The target is a superfamily II DNA or RNA helicase from Desulfovibrionaceae.

Target sequence: MTNDKAFGNVIYSYTRAQAIADGVLIDVTAEAKAHGFKVPVAITDHLFNVYVDAPTGLEAEGQSTAGRLHDLLTLAMLAARTSKGTDRAYFKISFLMTPGKIETVEVIAHIGPGDHGEPVLTIMLPEDD

Starting nanobody: EVQLVESGGGLVQPGRSLTLSCAASGFTISGYLMGWYRQAPGKQRELVAAIIAGRTDYADSVKGRFTISRDNAKNSIYLQMNSLRPEDTALYYCARIPLPFRGTGRTVWGQGTQVTVSS

Co-folded model of the target and the binder:
């Protein structure tokens, strides 16, 4: 009779707070406030580790993790303001990955319920959705 | 292209062991809720085991006998199945299971690998 509760703990009870504690999500709420976001904001570990975290050796190109996060949040806010009546905003962003190589990726900003039903924003790659 | 490919199924005798493997491509498994489901003939597909980060969970019917594990370097998950019983006979599927706070994404399924436990 209680087997479903024990089994469902990972699937139905894995929380956003746990995901942040585990590094599955990276909390960027403080940075996002400077860009006008009024809700908690996180990015997925995949988006952070592959693109937002500045690759080594790009300092002479003016790259920093803080600057790349700033660019992401700027474009996410623009996309959110132009996306009406939906829980998803799509935008493209270009990241310098090595000297002379730029990757342009599609990104999703999704608004959904947090652990207490409050609106939260998750910024992710399409494969993360 | 996101894909999951299972292998390692087969015919085994009761009491024996079998290891299932699932190789993921098109995404990195570290940070996703991954799981093994099974479907016996005439029954609904059921979750058997799940893993995310350092957390695991199991159906009561397999606790103590089955172990899910993940190898991030090989981008793969595994199901070690010990003390197999005839009721474990099923088509076993690897899955990437959507997280509740990341929208309405769909479960990604593999094609499945058959496990048959019979004398």
């Amino acid at each position: 009779m209680t087997n479903d509760k024990a089994f469902g703990n990972v699937i139905y009870s894995y929380t956003r707070a746990q995901a942040i504690a585990d590094g599955v999500l990276i909390d960027v709420t403080a940075e996002a406030k400077a860009h006008g976001f009024k809700v908690p904001v996180a990015i997925t570990d995949h988006l952070f580790n592959v693109y937002v975290d500045a690759p080594t050796g790009l300092e002479a190109e003016g790259q920093s993790t803080a600057g790349r996060l700033h660019d992401l949040l700027t474009l996410a806010m623009l996309a959110a303001r132009t996306s009406k009546g939906t829980d998803r905003a799509y935008f493209k962003i270009s990241f310098l990955m090595t000297p002379g190589k730029i990757e342009t990726v599609e990104v999703i900003a999704h608004i959904g319920p947090g652990d207490h039903g409050e609106p939260v924003l998750t910024i992710m790659l399409p494969e993360d959705d | 292209e996101v894909q999951l490919v299972e292998s390692g199924g087969g015919l085994v005798q009761p009491g024996r062991s079998l290891t299932l493997s699932c190789a993921a491509s098109g995404f990195t498994i570290s940070g996703y809720l991954m799981g093994w489901y099974r479907q016996a003939p005439g029954k609904q597909r059921e979750l058997v085991a799940a893993i995310i980060a350092g957390r695991t969970d199991y159906a009561d019917s397999v606790k103590g006998r089955f172990t899910i594990s993940r190898d991030n370097a090989k981008n793969s998950i595994y199901l070690q199945m010990n003390s197999l019983r005839p009721e474990d006979t099923a088509l076993y599927y690897c899955a990437r299971i959507p997280l509740p706070f990341r929208g309405t994404g769909r479960t990604v399924w593999g094609q499945g690998t058959q496990v048959t436990v019979s004398s």

Every structure here, and the effect of every mutation, is computed rather than measured.

## Design 1: R102L

We begin in the binder's CDR3, where Arg102 rests against target Thr44 and hydrogen-bonds to the backbone of Asp128. With leucine there, predicted affinity is essentially unchanged, so the starting nanobody remains the current lead. Leucine only grazes the target, including Leu25, Thr122 and Met124, which suggests that the arginine's charge and hydrogen bond are dispensable.

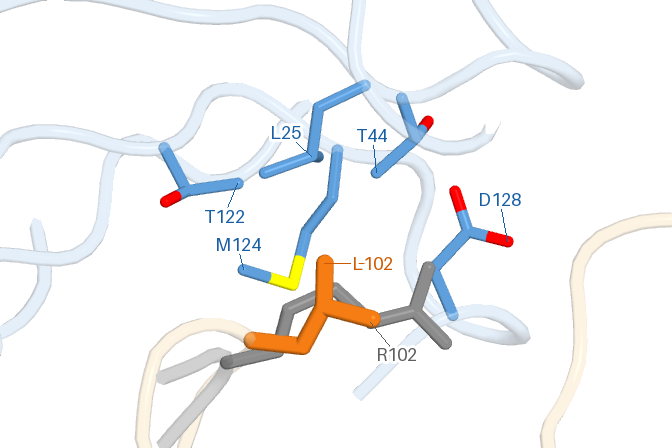
R102L, with the old side chain in gray, the new one in orange, and target Leu25, Thr44, Thr122, Met124 and Asp128 in blue. Throughout, dashed lines are the polar contacts of just the one model drawn; some don't hold up in repeat predictions, and the text doesn't count them.

## Design 2: D57L+Y58F+G103E

In CDR2, Asp57 lies against target Val10, while Tyr58 has no stable partner. Gly103, in CDR3, brushes target Arg88 and His110. Computed binding goes down sharply. The nanobody can no longer be placed reliably, so we have no new contacts to inspect and cannot divide the blame.

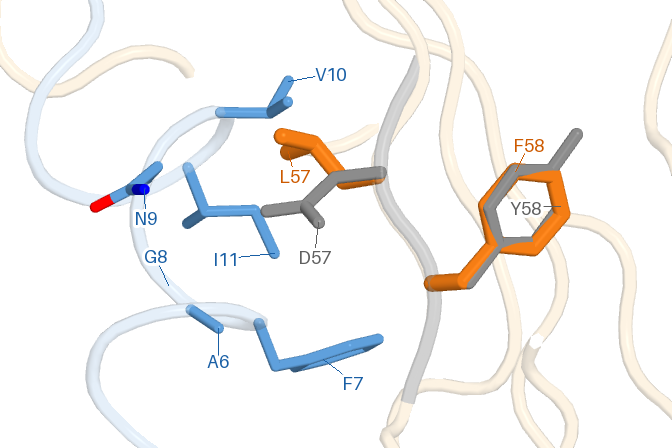
D57L and Y58F, overlaid on the current lead's pose, beside target Ala6 through Ile11.

## Design 3: S30T+P100Y

Ser30 in CDR1 just reaches target Asp45, and Pro100 in CDR3 makes no lasting contact. This pair is predicted to bind about as tightly as the current lead. Tyr100 hydrogen-bonds to target Asp115, but binder Leu99 loses target Tyr14, and binder Thr104 trades its bond to target Arg88 for contact with Asp129. The gains and losses may simply cancel.

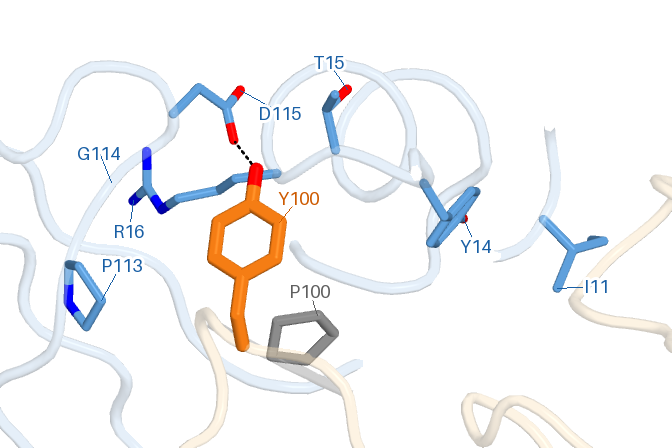
P100Y with target residues including Tyr14, Arg16, Pro113 and Asp115.

## Design 4: A59D+R96Y+F101V

Ala59 in CDR2 has no regular contact. In CDR3, Arg96 hydrogen-bonds to the backbone of target Glu127, and Phe101 nestles among target Tyr14, Thr15, Arg16, Ala19 and Leu25. Predicted affinity decreases steeply, and no credible complex emerges. Valine is probably too small to fill the ring's place, although either accompanying mutation could also be responsible.

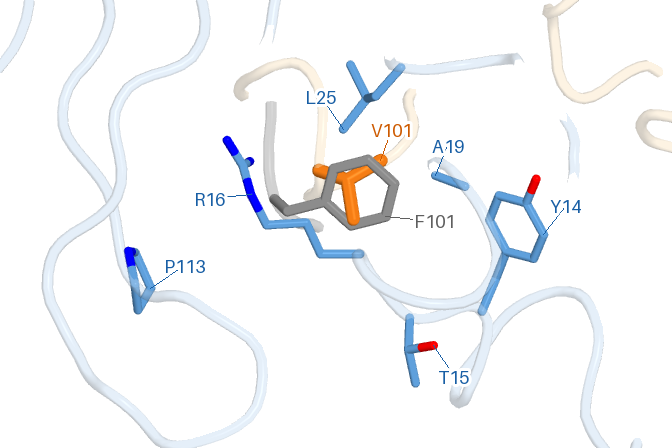
F101V amid target Tyr14, Thr15, Arg16, Ala19, Leu25 and Pro113.

## Design 5: T104R

Further along CDR3, Thr104 hydrogen-bonds to target Arg88. Computed binding holds level with arginine here, and the current lead stands. The two arginines now lie against each other, so the added contact may offset the cost of bringing positive charges together.

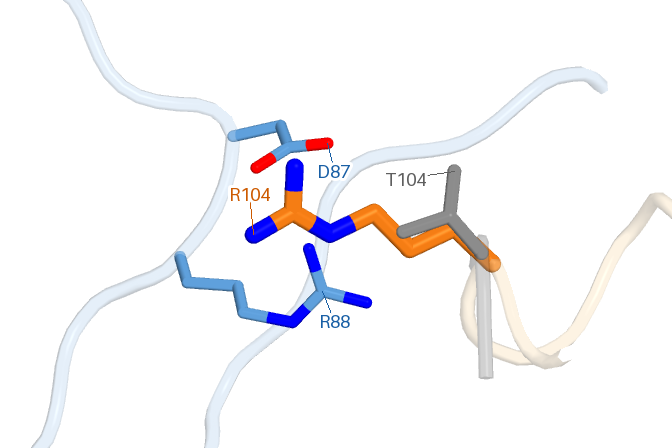
T104R beside target Asp87 and Arg88.

## Design 6: Y32K+A50Y+I52N

Tyr32 in CDR1 hydrogen-bonds to target Asp128 and the backbone of Glu127. In CDR2, Ala50 meets target Val10, and Ile52 meets target Tyr14. The design is predicted to bind far more weakly, with no dependable placement on the target. Crowding at position 50 and a polar group at 52 could both disturb nonpolar packing, but none of these mutations is tested alone.

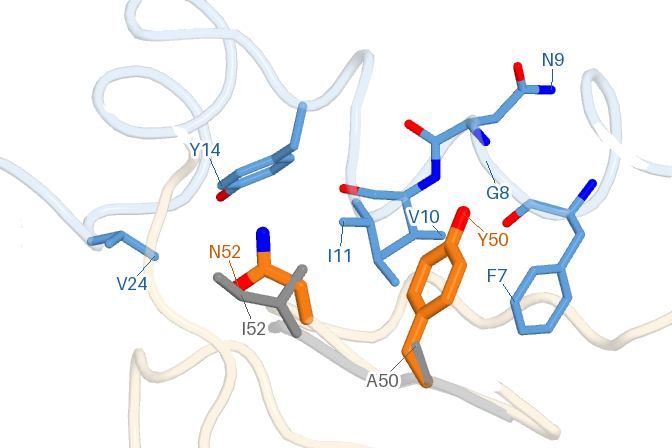
A50Y and I52N, overlaid on the current lead's pose, near target Val10, Ile11, Tyr14 and Val24.

## Design 7: G26Y+I97L+T104R

Gly26 in CDR1 skims target Glu127. In CDR3, Ile97 sits against target Ile11, and Thr104 has its bond to target Arg88. Predicted affinity increases, and all three mutations enter the current lead.

Neither Tyr26 nor Leu97 holds a steady contact, and Arg104 again leans on target Arg88. However, binder Pro100 now settles against target Tyr12 and Tyr14. Since T104R alone is neutral, the other mutations probably contribute, perhaps by changing how CDR3 sits.

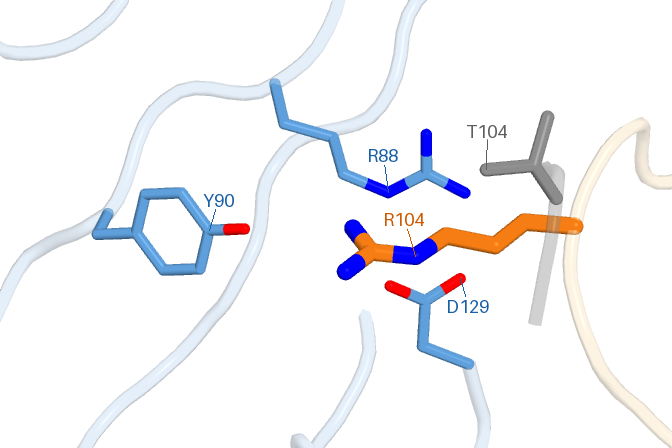
T104R with target Arg88, Tyr90 and Asp129.

## Design 8: G31W+L97F+P100R

Gly31 in CDR1 lightly touches target Val24 and Asp45. In CDR3, Leu97 has no firm partner, and Pro100 rests on target Tyr12 and Tyr14. Here computed binding goes down. Trp31 gains target Asp45 and His46, and Phe97 reaches target Ile11, but Arg100 hardly meets target Tyr12 and the nanobody shifts. Losing the proline's rigidity and packing may outweigh the new aromatic contacts.

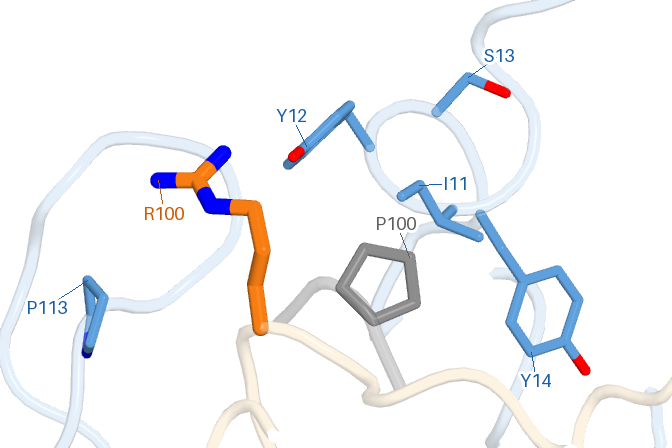
P100R near target Ile11, Tyr12, Ser13, Tyr14 and Pro113.

## Design 9: R96K+R102L

In the current lead's CDR3, Arg96 only grazes target Glu127, while Arg102 contacts target Met124 and Asp128, bonding to the latter's backbone. This design is predicted to bind more tightly, and both mutations are carried forward.

Lys96 hydrogen-bonds to the backbone of target Glu127. Leu102 fits against target His110, Thr122 and Met124, and its own backbone bonds to target Arg88 and His110. Recall that R102L is neutral in the starting nanobody. The gain may therefore come from lysine, or from leucine seating better in its new context.

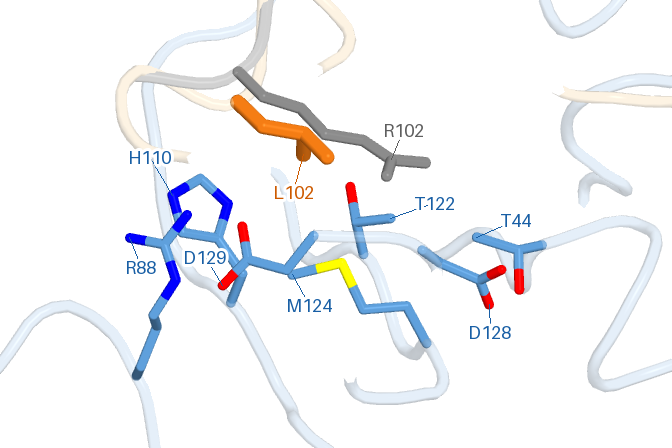
R102L among target residues including Arg88, His110, Thr122 and Met124.

## Design 10: L33I

Leu33 in CDR1 lies against target Ile11. Swapping it for its isomer leaves predicted affinity about where it is, and leucine stays. Ile33 reaches both Val10 and Ile11 on the target, and binder Leu99 picks up target Val24. Either aliphatic shape seems to suit this nonpolar patch.

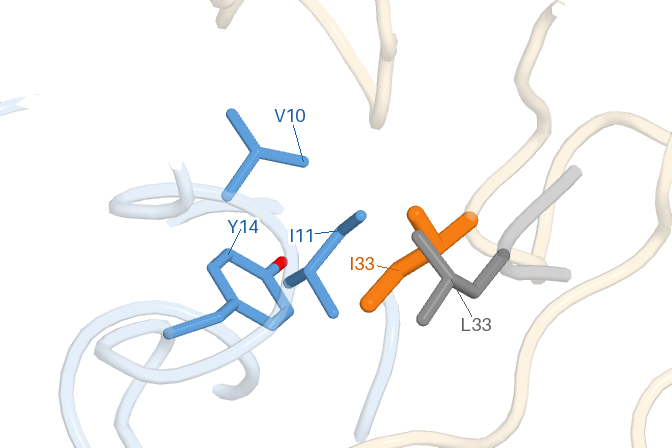
L33I beside target Val10, Ile11 and Tyr14.

## Design 11: I52L+R104L

Ile52 in CDR2 contacts target Tyr14 and Val24. Arg104 in CDR3 lies along target Arg88 and bonds to it through its own backbone. With leucine at both positions, predicted affinity decreases. Leu52 keeps the same partners, while Leu104 still touches target Arg88 but lacks the hydrogen bond. That loss, or a poorer fit at 52, may outweigh any relief from charge repulsion.

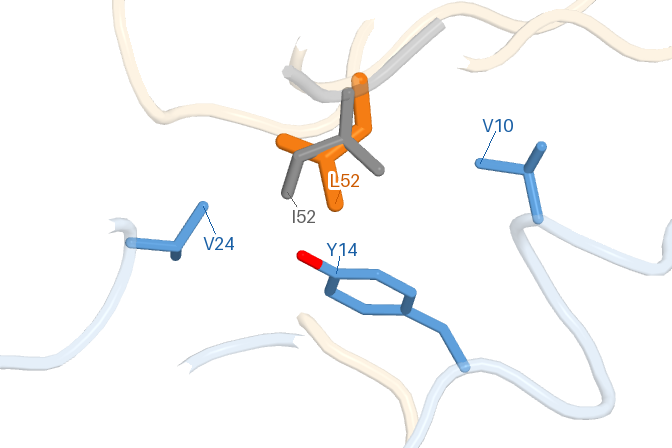
I52L with target Val10, Tyr14 and Val24.

## Design 12: K96F

Back in CDR3, Lys96 donates a hydrogen bond to the backbone of target Glu127. The phenylalanine design is predicted to bind more weakly. Its ring scarcely reaches that glutamate and cannot make the bond, which suggests that this position benefits from a flexible, positively charged donor.

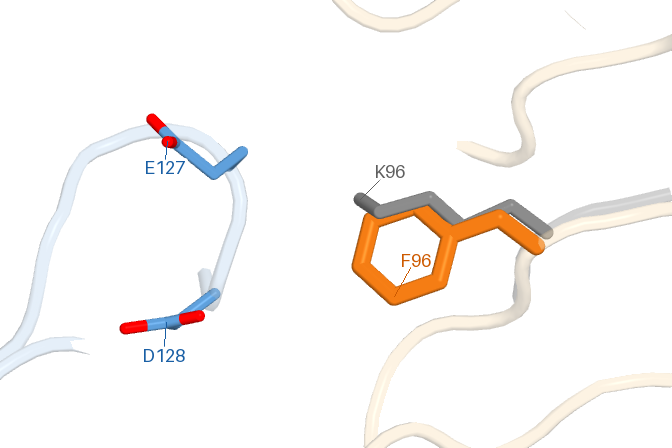
K96F next to target Glu127 and Asp128.

## Design 13: Y32S

Tyr32 in CDR1 now presses against target His46, Glu127 and Asp128, hydrogen-bonding to the histidine and the aspartate. Computed binding goes up, and Y32S joins the current lead. Serine makes no persistent contact, so the contacts do not explain the gain. Perhaps the bulky ring costs more to accommodate than its bonds repay.

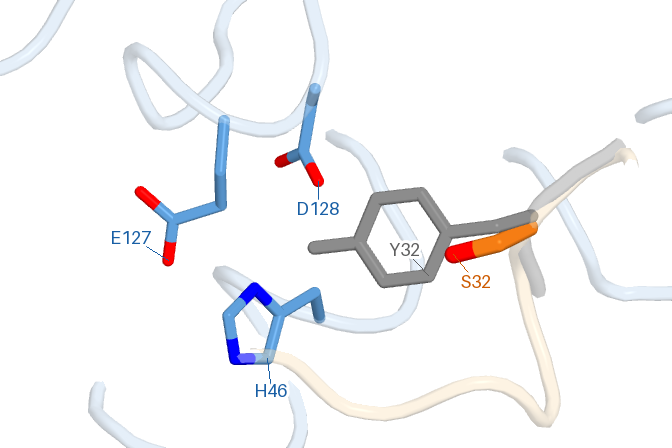
Y32S with target His46, Glu127 and Asp128.

## Design 14: T28E

Also in CDR1, Thr28 brushes target His46. Glutamate makes no appreciable difference to predicted affinity and is not kept. It does lie against that histidine, while binder Phe27 gains target Glu127, and binder Leu33 and Ala50 gain target Val10. These extra contacts apparently add little.

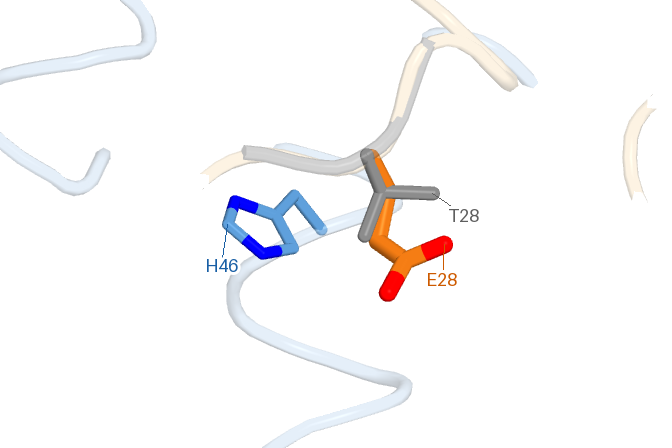
T28E beside target His46.

## Design 15: F27Y+L99D

Phe27 in CDR1 makes glancing contact with target Glu127, and Leu99 in CDR3 rests on target Tyr14. We see a large decrease in predicted affinity. Tyr27 engages target His46, Glu127 and Asp128, but Asp99 finds no partner. Binder Ile52 also loses target Val24, and binder Asp57 and Lys96 lose their bonds to the backbone of target Val10 and Glu127. A charge in place of nonpolar packing is the likelier cause, though it is not isolated.

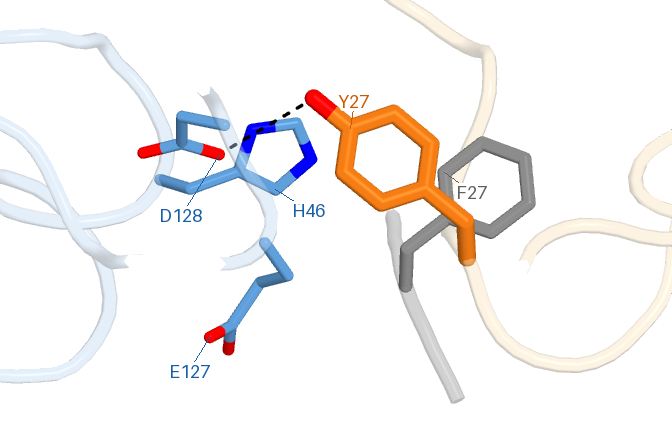
F27Y near target His46, Glu127 and Asp128.

## Design 16: G31N

Gly31 in CDR1 sits at the edge of target Val24 and Asp45. With asparagine, computed binding is much the same, so glycine remains. Asn31 touches both residues and hydrogen-bonds to the aspartate, while the backbone of binder Ser30 bonds to target His46. Such bonds may only repay the cost of displacing water.

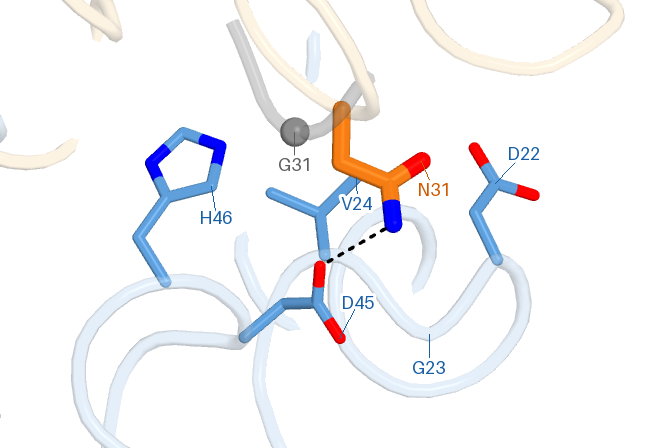
G31N with target Asp22, Gly23, Val24, Asp45 and His46.

## Design 17: D57P+L99I

Asp57 in CDR2 now contacts target Gly8 and Val10 and hydrogen-bonds to the backbone of Asn9 and Val10. Leu99 in CDR3 still meets target Tyr14. This pair is predicted to bind much more weakly.

Pro57 retains target Val10 but neither bond, and Ile99 merely skims target Val24. The nanobody shifts, bringing its Leu33 onto target Tyr14 and breaking CDR2 contacts with target Ile11, Gln18 and Val24. Lost backbone bonds and altered packing at 99 are both plausible causes.

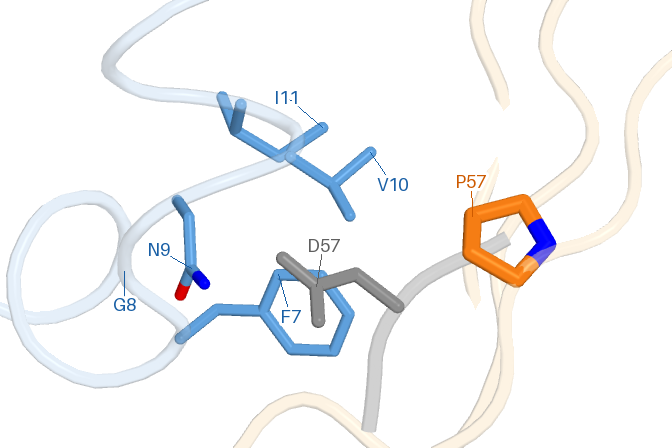
D57P alongside target Phe7 through Ile11.

## Design 18: L33D

In the current lead, Leu33 of CDR1 makes only light contact with target Ile11. Aspartate sends computed binding far down, and no reliable complex is predicted. Since isoleucine is tolerated here, the likely problem is placing a charge in nonpolar surroundings. Even a lightly engaged position can be particular about its chemistry.

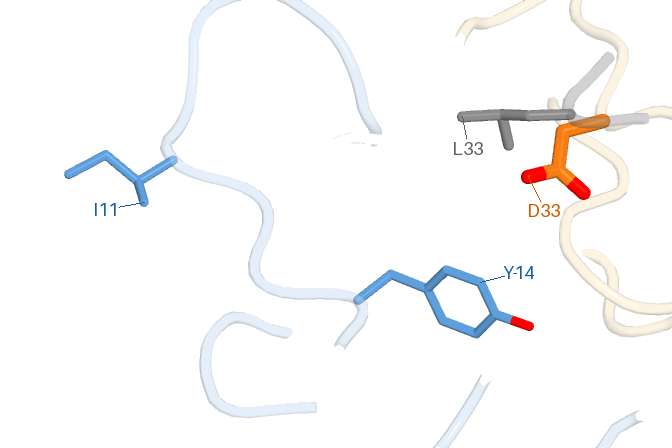
L33D near target Ile11 and Tyr14.

## The final design

The best overall is design 13, which carries G26Y+Y32S+R96K+I97L+R102L+T104R. It is predicted to bind far more tightly than the starting nanobody, through a confidently modelled interface.

Final sequence: EVQLVESGGGLVQPGRSLTLSCAASYFTISGSLMGWYRQAPGKQRELVAAIIAGRTDYADSVKGRFTISRDNAKNSIYLQMNSLRPEDTALYYCAKLPLPFLGRGRTVWGQGTQVTVSS

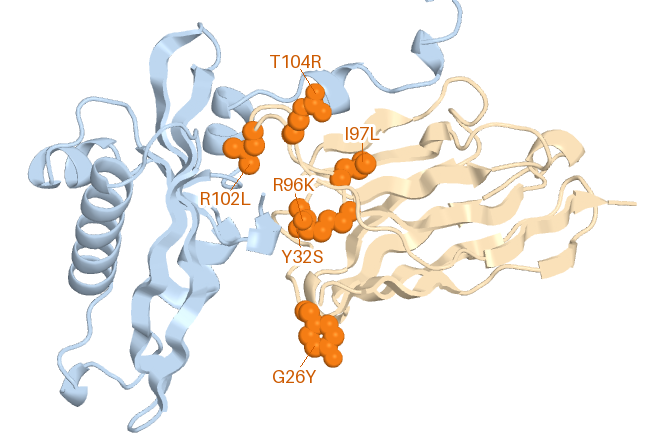
The final complex, with the target in pale blue, the binder in pale orange, and side chains that differ from the start as orange spheres.

So what does this target want? The predictions favor nonpolar packing around target Tyr14, supplied by binder Ile52, Leu99, Pro100 and the large ring of Phe101. Nearby, binder Leu47 and Ala50 cover target Phe7 and Ile11, and binder position 33 accepts leucine or isoleucine. Binder Leu102 adds a patch against target Thr122 and Met124, with a backbone bond to Arg88.

Around this packing, the favored design has a few polar anchors. Its Asp57 bonds to the backbone of target Asn9 and Val10, its Arg55 forms a salt bridge with target Asp22, and its Lys96 bonds to the backbone of target Glu127. At binder position 32, small serine is preferred to tyrosine.

The predictions argue most directly against aspartate at binder position 33 and phenylalanine at 96. Replacing Ile52, Asp57, Leu99 or Phe101 also looks risky, though that evidence comes from combined mutations. Extra polar contacts from positions 28 and 31 bring no clear computed benefit, so the predictions favor preserving the nonpolar center and its anchors over adding contacts at the rim.